# Substitutions in a minibinder against a Bacillales hydrolase glyoxylase

The binder covers a largely hydrophobic surface of hydrolase glyoxylase from Bacillales, formed by strands rich in leucine, isoleucine and valine and bordered by charged residues. Helices 2 and 3 of the 82-residue minibinder lie across this surface, while its strand 2 pairs with a target strand near the N-terminus. All structures and binding effects are computed estimates, untested by experiment.

Target sequence: MLEQSLTIDLGNKLCVLEKINSTHTDDATIVYVPDEKVLFLGDCAYGTTTDSLFHYKQSLLEPMIKDIQKYDADHYLLGHESICDLPEMDLYWDELIAASKATTSVSLEEAMKCFEEQNSKEPNSNEQFFIKAFVNDRIIQSK

Starting binder sequence: SRVYRVRVRIDREELRRMLEAGREAAFDRARRLAREILEDGLDDEEVYRELAESALVLVQLIRRARGDDEPEPFENPVRIEV

Structure prediction before any mutation:
């Protein structure tokens, strides 16, 4: 794509809008307000549903996080939720990445075991949800 | 890069009404308008004005969330760089 972003100068504030390839949709847009150090993500960091299976597009996860993290932000606005601070956002990324790294096949049992071996703990409820979503992604891709 | 300039005026009552419509509405509008400019090549002053209005609303929602209560009317030239 030749053009990926635009910048709006309101005189005393800037807004940067950027298109990203996200785990929710392949044409998501984020909005960064540098003077406030806030990034609007909308739904881009969520999963999607294909063939009645909820999944995260595993191949897009780490590139998307890298694109988002290039912005110097300390607060994030996701979907309908309250403002997420940087530590909360980093925990969300860390749990997704750990779940993704544990999931290398369509076997939920193997992924759960791999997670435990890699992290020296059983996955918590969020991590279990993410692992299942990545297993579903591999099932979808295998078709 | 291309630069567009529009004049934006939003009075206090109109801004409050747009803020009451909420974060999701402003974000969806900004995203849709940005896509029309970036992907469809739309070169229309009204599209640029609406995008600038949506951006202003998003900025004001951040300020409100941080405890800055009073929306300020806006009347400035706005520059959009693509």
């Amino acid at each position: 794509m030749l053009e990926q972003s635009l910048t709006i100068d309101l005189g005393n504030k800037l807004c940067v809008l950027e298109k990203i390839n996200s785990t929710h949709t392949d044409d998501a847009t984020i909005v960064y307000v540098p003077d406030e150090k806030v990034l609007f993500l909308g739904d881009c960091a969520y999963g999607t549903t294909t063939d009645s299976l909820f999944h995260y597009k595993q191949s897009l996860l780490e590139p998307m996080i890298k694109d988002i993290q290039k912005y110097d932000a300390d607060h994030y606005l996701l979907g309908h939720e309250s403002i997420c601070d940087l530590p909360e956002m980093d925990l969300y990324w860390d749990e997704l990445i750990a779940a993704s790294k544990a999931t290398t096949s369509v076997s939920l049992e193997e992924a759960m075991k791999c997670f435990e071996e890699q992290n020296s703990k059983e996955p918590n409820s969020n991590e279990q949800f993410f692992i299942k979503a990545f297993v579903n992604d591999r099932i979808i891709q295998s078709k | 890069s291309r630069v567009y300039r529009v004049r934006v005026r939003i009075d206090r009552e109109e801004l409050r009404r747009m803020l009451e419509a909420g974060r999701e509405a402003a974000f969806d509008r900004a995203r849709r308008l940005a896509r029309e400019i970036l992907e469809d090549g739309l070169d229309d002053e009204e599209v640029y004005r609406e995008l600038a209005e949506s951006a202003l609303v998003l900025v004001q929602l951040i300020r409100r969330a941080r405890g800055d209560d009073e929306p300020e009317p806006f009347e400035n030239p706005v520059r959009i760089e693509v």

Each variant carries binder substitutions made on the running best, initially the starting design.

(1) Two helix 2 residues change, phenylalanine 27 to asparagine and leucine 38 to glutamine. Phe27 lies against target Val31, Phe40 and Gly42, and Leu38 against target Glu3, Ser5 and Leu6. The variant ranks far lower than the starting design. It cannot be placed reliably on the target, plausibly because two hydrophobic anchors become polar amides at once.

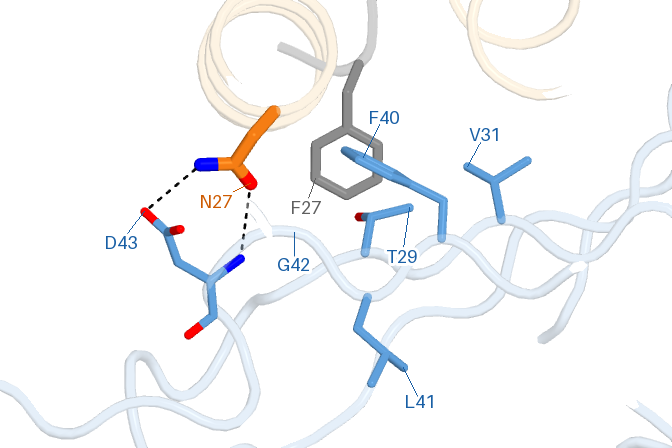
Phenylalanine 27 to asparagine near target Val31, Phe40 and Gly42, with the old side chain gray, the new one orange and target residues blue. Throughout, dashed lines are the polar contacts of just the one model drawn; the text goes by what most predictions agree on, which may be fewer bonds.

(2) Arginine 31 to leucine in helix 2 accompanies arginine 66 to histidine in helix 3. Arg31 touches target Thr29, while Arg66 forms salt bridges with target Glu36 and Asp74 and a hydrogen bond with His75. The calculation strongly disfavors the pair. Leu31 still touches Thr29, but His66 reaches only Glu36. Removing two positive charges near acidic target residues may be responsible.

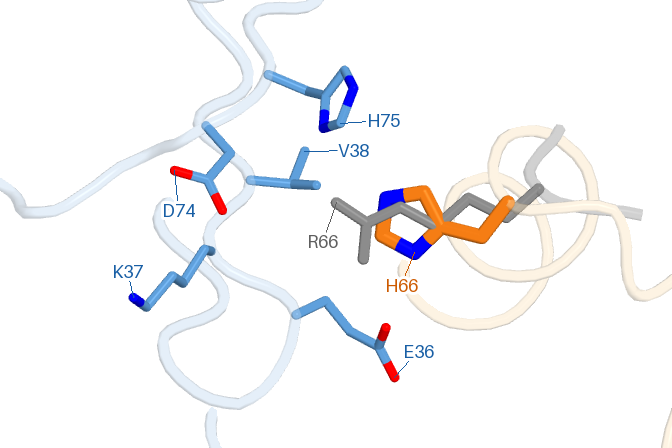
Arginine 66 to histidine beside target Glu36, Asp74 and His75.

(3) The substitutions are isoleucine 37 to lysine in helix 2 and isoleucine 80 to arginine in strand 2. These isoleucines cover target Leu6 and Ile8, respectively. Computed binding goes down sharply. No dependable binding geometry emerges, probably because charged side chains suit this nonpolar patch poorly.

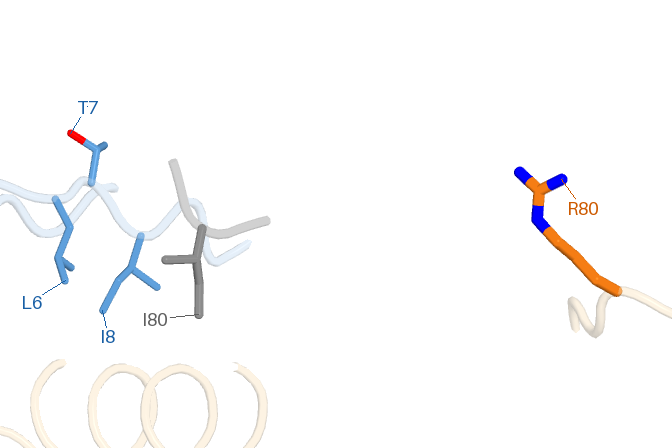
Isoleucine 80 to arginine, overlaid on the earlier pose, near target Leu6, Thr7 and Ile8.

(4) Arginine 23 to proline in helix 2 is combined with glutamate 81 to arginine in strand 2. Arg23 contacts target Phe40 and Leu77 and hydrogen-bonds to nearby target backbone, while binder Glu81 pairs with target Thr7. The variant scores about level with the running best. Pro23 only grazes Phe40, suggesting that the arginine's contacts are dispensable. Arg81 keeps the pairing, which uses only backbone atoms.

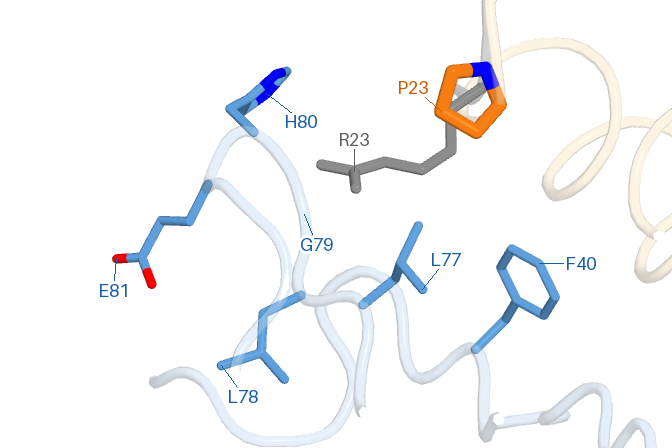
Arginine 23 to proline near target Phe40, Leu77 and Gly79.

(5) Arginine 31 to lysine alters the helix 2 side chain resting on target Thr29. The ranking hardly moves. Lysine preserves both that contact and the positive charge, which may make the two interchangeable here.

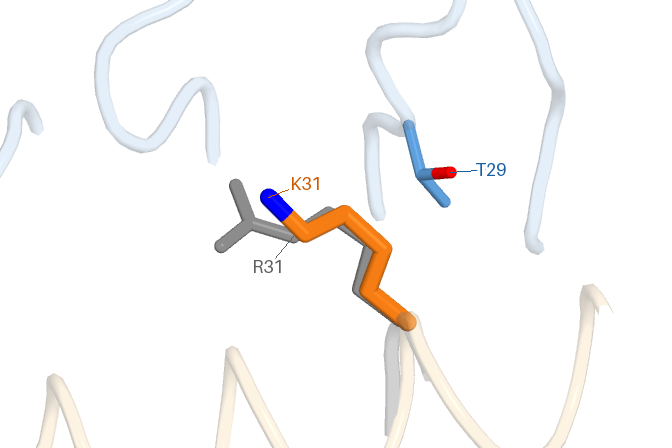
Arginine 31 to lysine beside target Thr29.

(6) In strand 2, phenylalanine 74 to alanine replaces a ring that lies against target Leu10. This substitution is expected to reduce affinity. Ala74 makes no persistent target contact, so the likely cost is lost hydrophobic cover over Leu10.

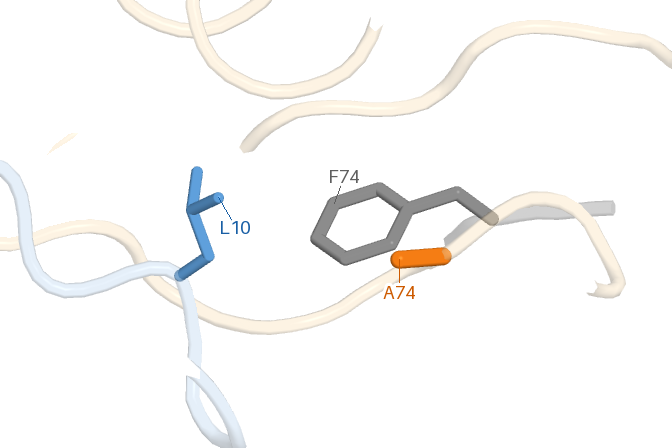
Phenylalanine 74 to alanine beside target Leu10.

(7) Helix 3 receives leucine 51 to valine and arginine 66 to tyrosine. Leu51 meets target Leu6 and Ile8, and Arg66 engages target Glu36, Asp74 and His75. Computed binding is essentially unchanged. Val51 keeps both partners, while Tyr66 leans on target Val38 and hydrogen-bonds to His75, perhaps offsetting the lost salt bridges.

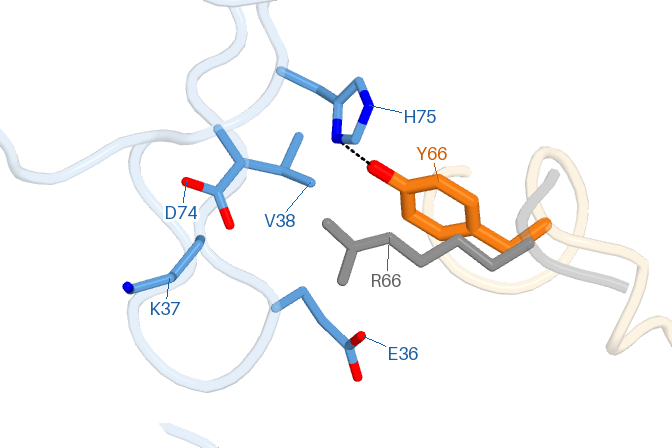
Arginine 66 to tyrosine among target Glu36, Val38, Asp74 and His75.

(8) Glutamate 39 to aspartate shortens a helix 2 side chain that forms a salt bridge with target Lys19 and lies near target Asp27. The variant ranks far higher and becomes the running best. Asp39 retains the bridge without the close approach to Asp27, which now forms a salt bridge with binder Arg31. Relief of charge repulsion probably explains the gain, which comes despite binder Arg66 losing target Asp74 and His75.

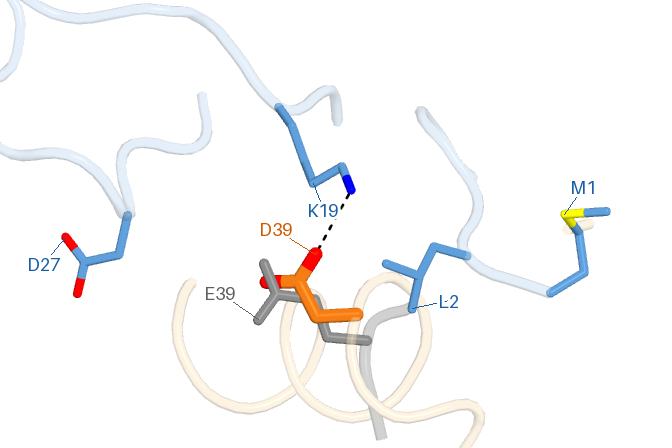
Glutamate 39 to aspartate near target Lys19 and Asp27.

(9) With Asp39 in place, helix 2 takes arginine 23 to methionine and leucine 38 to alanine. Arg23 contacts target Phe40, Leu77 and Glu81, while Leu38 spans target Glu3 through Leu6 and Lys19. The pair scores far below the running best. Met23 keeps Phe40 and Leu77 but lacks the arginine's hydrogen bonds, and Ala38 touches only target Leu2. Since proline is tolerated at position 23 in variant 4, the missing leucine is the likelier cause.

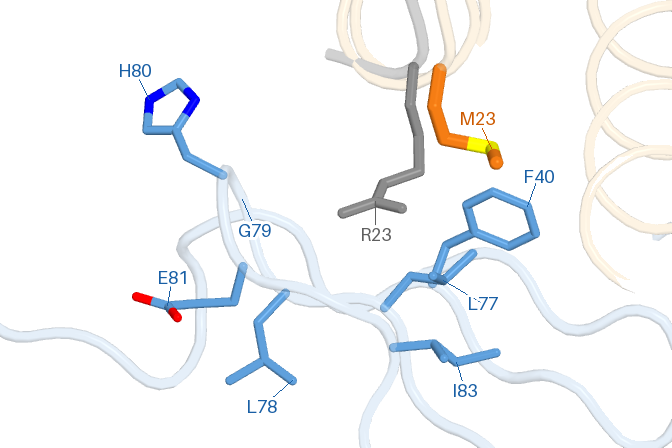
Arginine 23 to methionine near target Phe40, Leu77 and Glu81.

(10) Leucine 33 to alanine affects a helix 2 residue with no sustained target contact. The calculation shows no real preference. Ala33 also stays clear of the target, consistent with a position outside the interface.

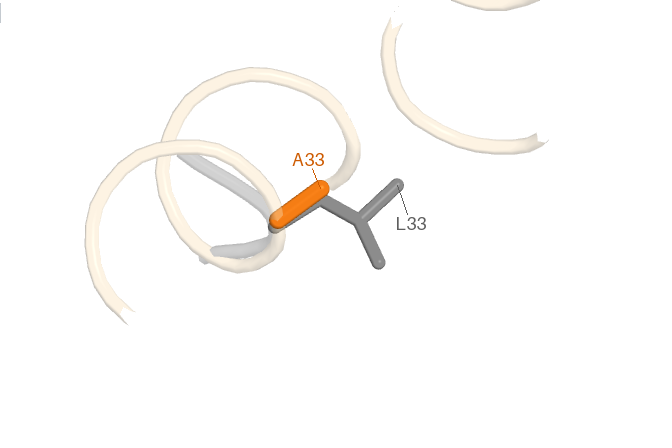
Leucine 33 to alanine, with no target residue close enough to draw.

(11) Leucine 51 to methionine changes the helix 3 contact with target Leu6 and Ile8. The variant ranks lower. Met51 additionally reaches target Leu17, but binder Ala34 loses that same residue, and binder Phe27 and Arg35 also shed contacts. The longer side chain may disturb the seating of helix 2.

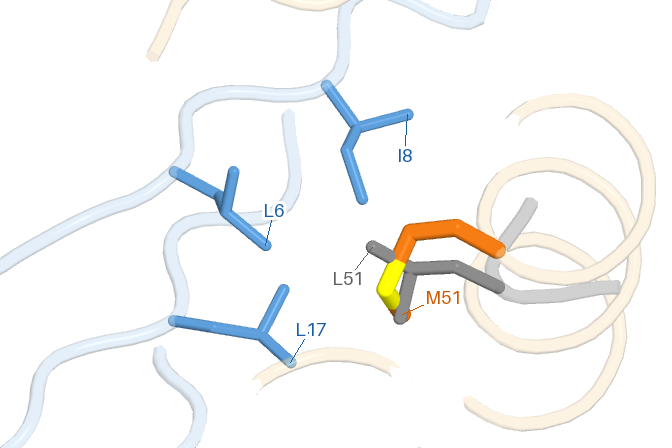
Leucine 51 to methionine among target Leu6, Ile8 and Leu17.

(12) Alanine 52 to leucine enlarges a helix 3 residue that just brushes target Leu10. A large reduction in affinity is expected. The modeled complex is too uncertain to assign contacts, although a lack of room for leucine is a reasonable inference.

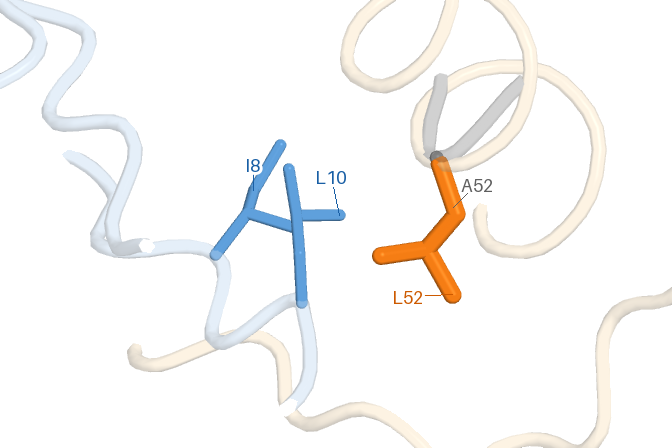
Alanine 52 to leucine near target Ile8 and Leu10.

(13) Leucine 38 to methionine is paired with glutamate 81 to phenylalanine. Leu38 covers target Glu3 through Leu6 and Lys19, and binder Glu81 shares a backbone hydrogen bond with target Thr7. The variant ranks alongside the running best. Met38 retains most of leucine's contacts, and Phe81 adds side-chain contact with Thr7. A long nonpolar residue apparently suffices at position 38.

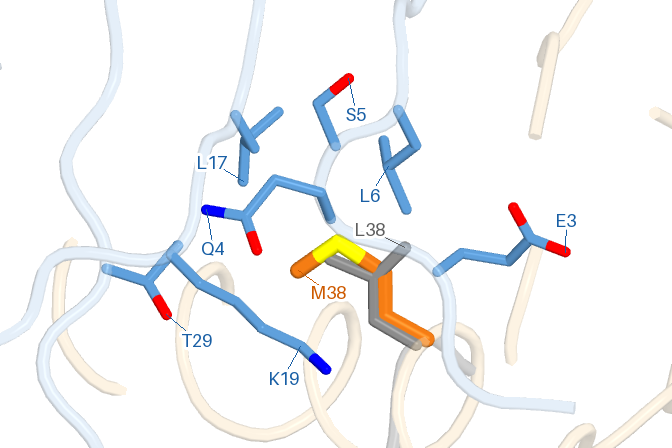
Leucine 38 to methionine near target Glu3, Ser5, Leu6 and Lys19.

(14) Arginine 23 to valine and phenylalanine 27 to histidine alter successive turns of helix 2. Both original residues touch target Phe40, with Arg23 also reaching target Leu77 and Glu81, and Phe27 target Val31, Leu41 and Gly42. The calculation favors this variant, which becomes the running best. Val23 sits against target Phe40 and His80, while His27 keeps Phe40 and Leu41 and hydrogen-bonds to the backbone of target Thr29. A ring that both packs and hydrogen-bonds may suit this site, but neither substitution is tested alone.

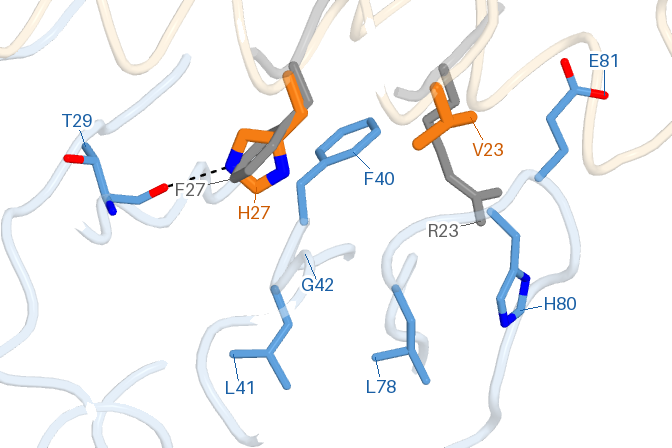
Arginine 23 to valine and phenylalanine 27 to histidine near target Thr29, Phe40, Leu41 and His80.

(15) Aspartate 40 to glutamate lengthens a helix 2 residue that has no regular target partner. Computed binding holds steady. Glu40 finds no partner either and carries the same charge, which probably accounts for the result.

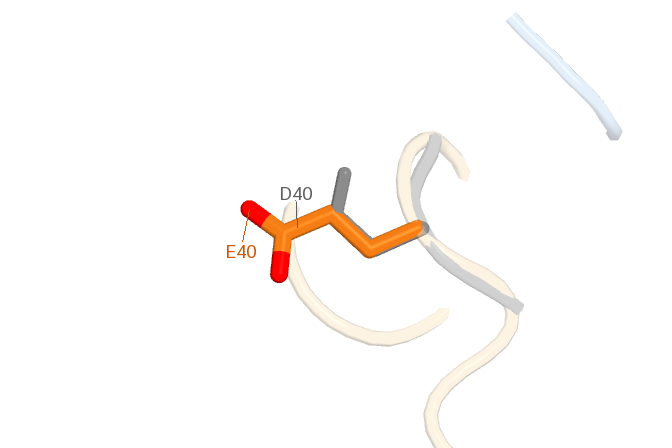
Aspartate 40 to glutamate, with no target residue within drawing range.

(16) Alanine 30 to lysine in helix 2 comes with valine 78 to threonine in strand 2. Ala30 lightly touches target Leu17, and Val78 rests on target Leu10. The variant is heavily disfavored by the calculation, and its placement is unresolved. Lysine may crowd a tight nonpolar site and threonine may match Leu10 poorly, but their effects cannot be separated.

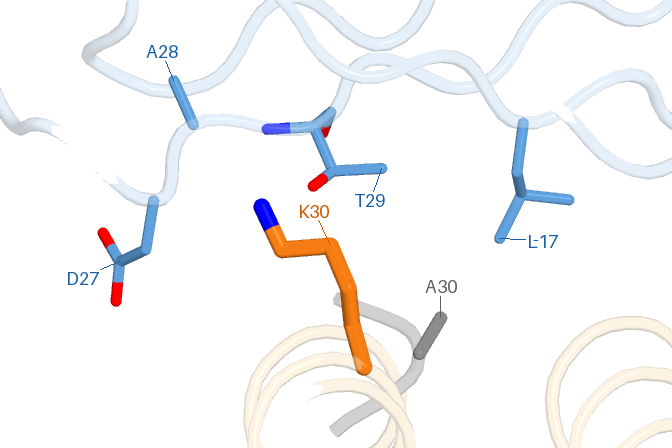
Alanine 30 to lysine, overlaid on the earlier pose, near target Leu17, Asp27 and Thr29.

(17) Proline 77 to methionine replaces a strand 2 residue in marginal contact with target Asp9. Little change in affinity is expected. Met77 remains equally peripheral, and a new hydrogen bond from binder Asn76 to the backbone of target Leu10 brings no evident benefit.

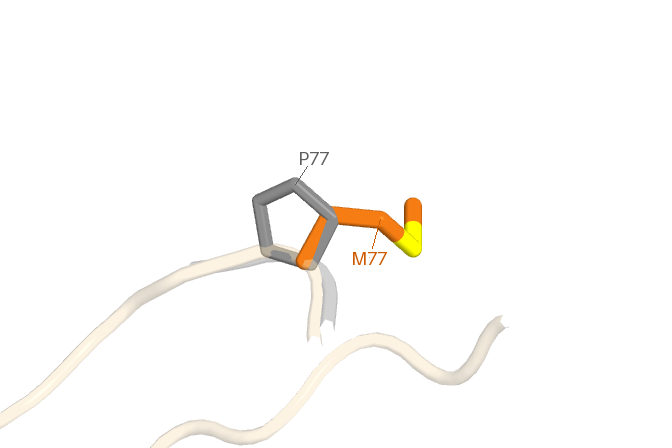
Proline 77 to methionine, with no target residue near enough to show.

The best design overall is variant 14, which carries glutamate 39 to aspartate, arginine 23 to valine and phenylalanine 27 to histidine. It ranks far higher than the starting design, and its interface is confidently predicted.

Final binder sequence: SRVYRVRVRIDREELRRMLEAGVEAAHDRARRLAREILDDGLDDEEVYRELAESALVLVQLIRRARGDDEPEPFENPVRIEV

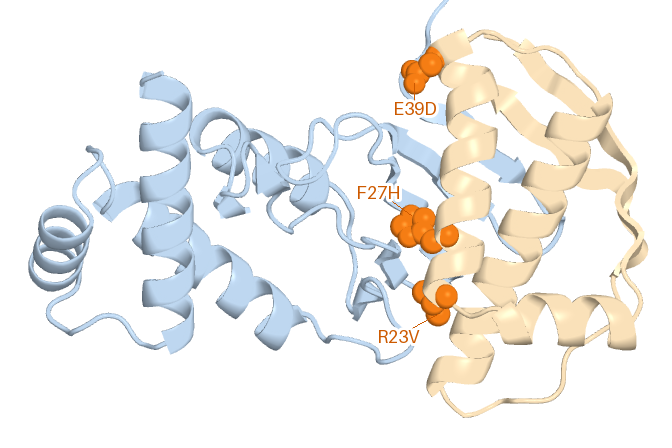
The final complex, with the target pale blue, the binder pale orange and side chains that differ from the start as orange spheres.

The predictions favor a binder with a closely fitted hydrophobic center. Binder Ile37, Leu38, Leu51 and Ile80 cover target Leu6 and Ile8, and binder Phe74 and Val78 cover target Leu10. Binder Leu58, Val59 and Ile62, which are never varied, cover target Val31, Val33 and Phe40. Position 38 appears to need a long nonpolar side chain, whereas position 51 accepts leucine or valine more readily than methionine. Strand pairing at position 81 persists with very different side chains.

At the margins, the calculation prefers binder Val23 together with His27 beside target Phe40. It also favors a short acid at position 39, which engages target Lys19 while leaving target Asp27 to binder Arg31 and Arg35. The disfavored variants, several of which combine substitutions, argue against shrinking the anchors at positions 38 and 74, placing charges or amides on the hydrophobic patch, enlarging binder Ala30 or Ala52, and removing the positive charges at positions 31 and 66 together.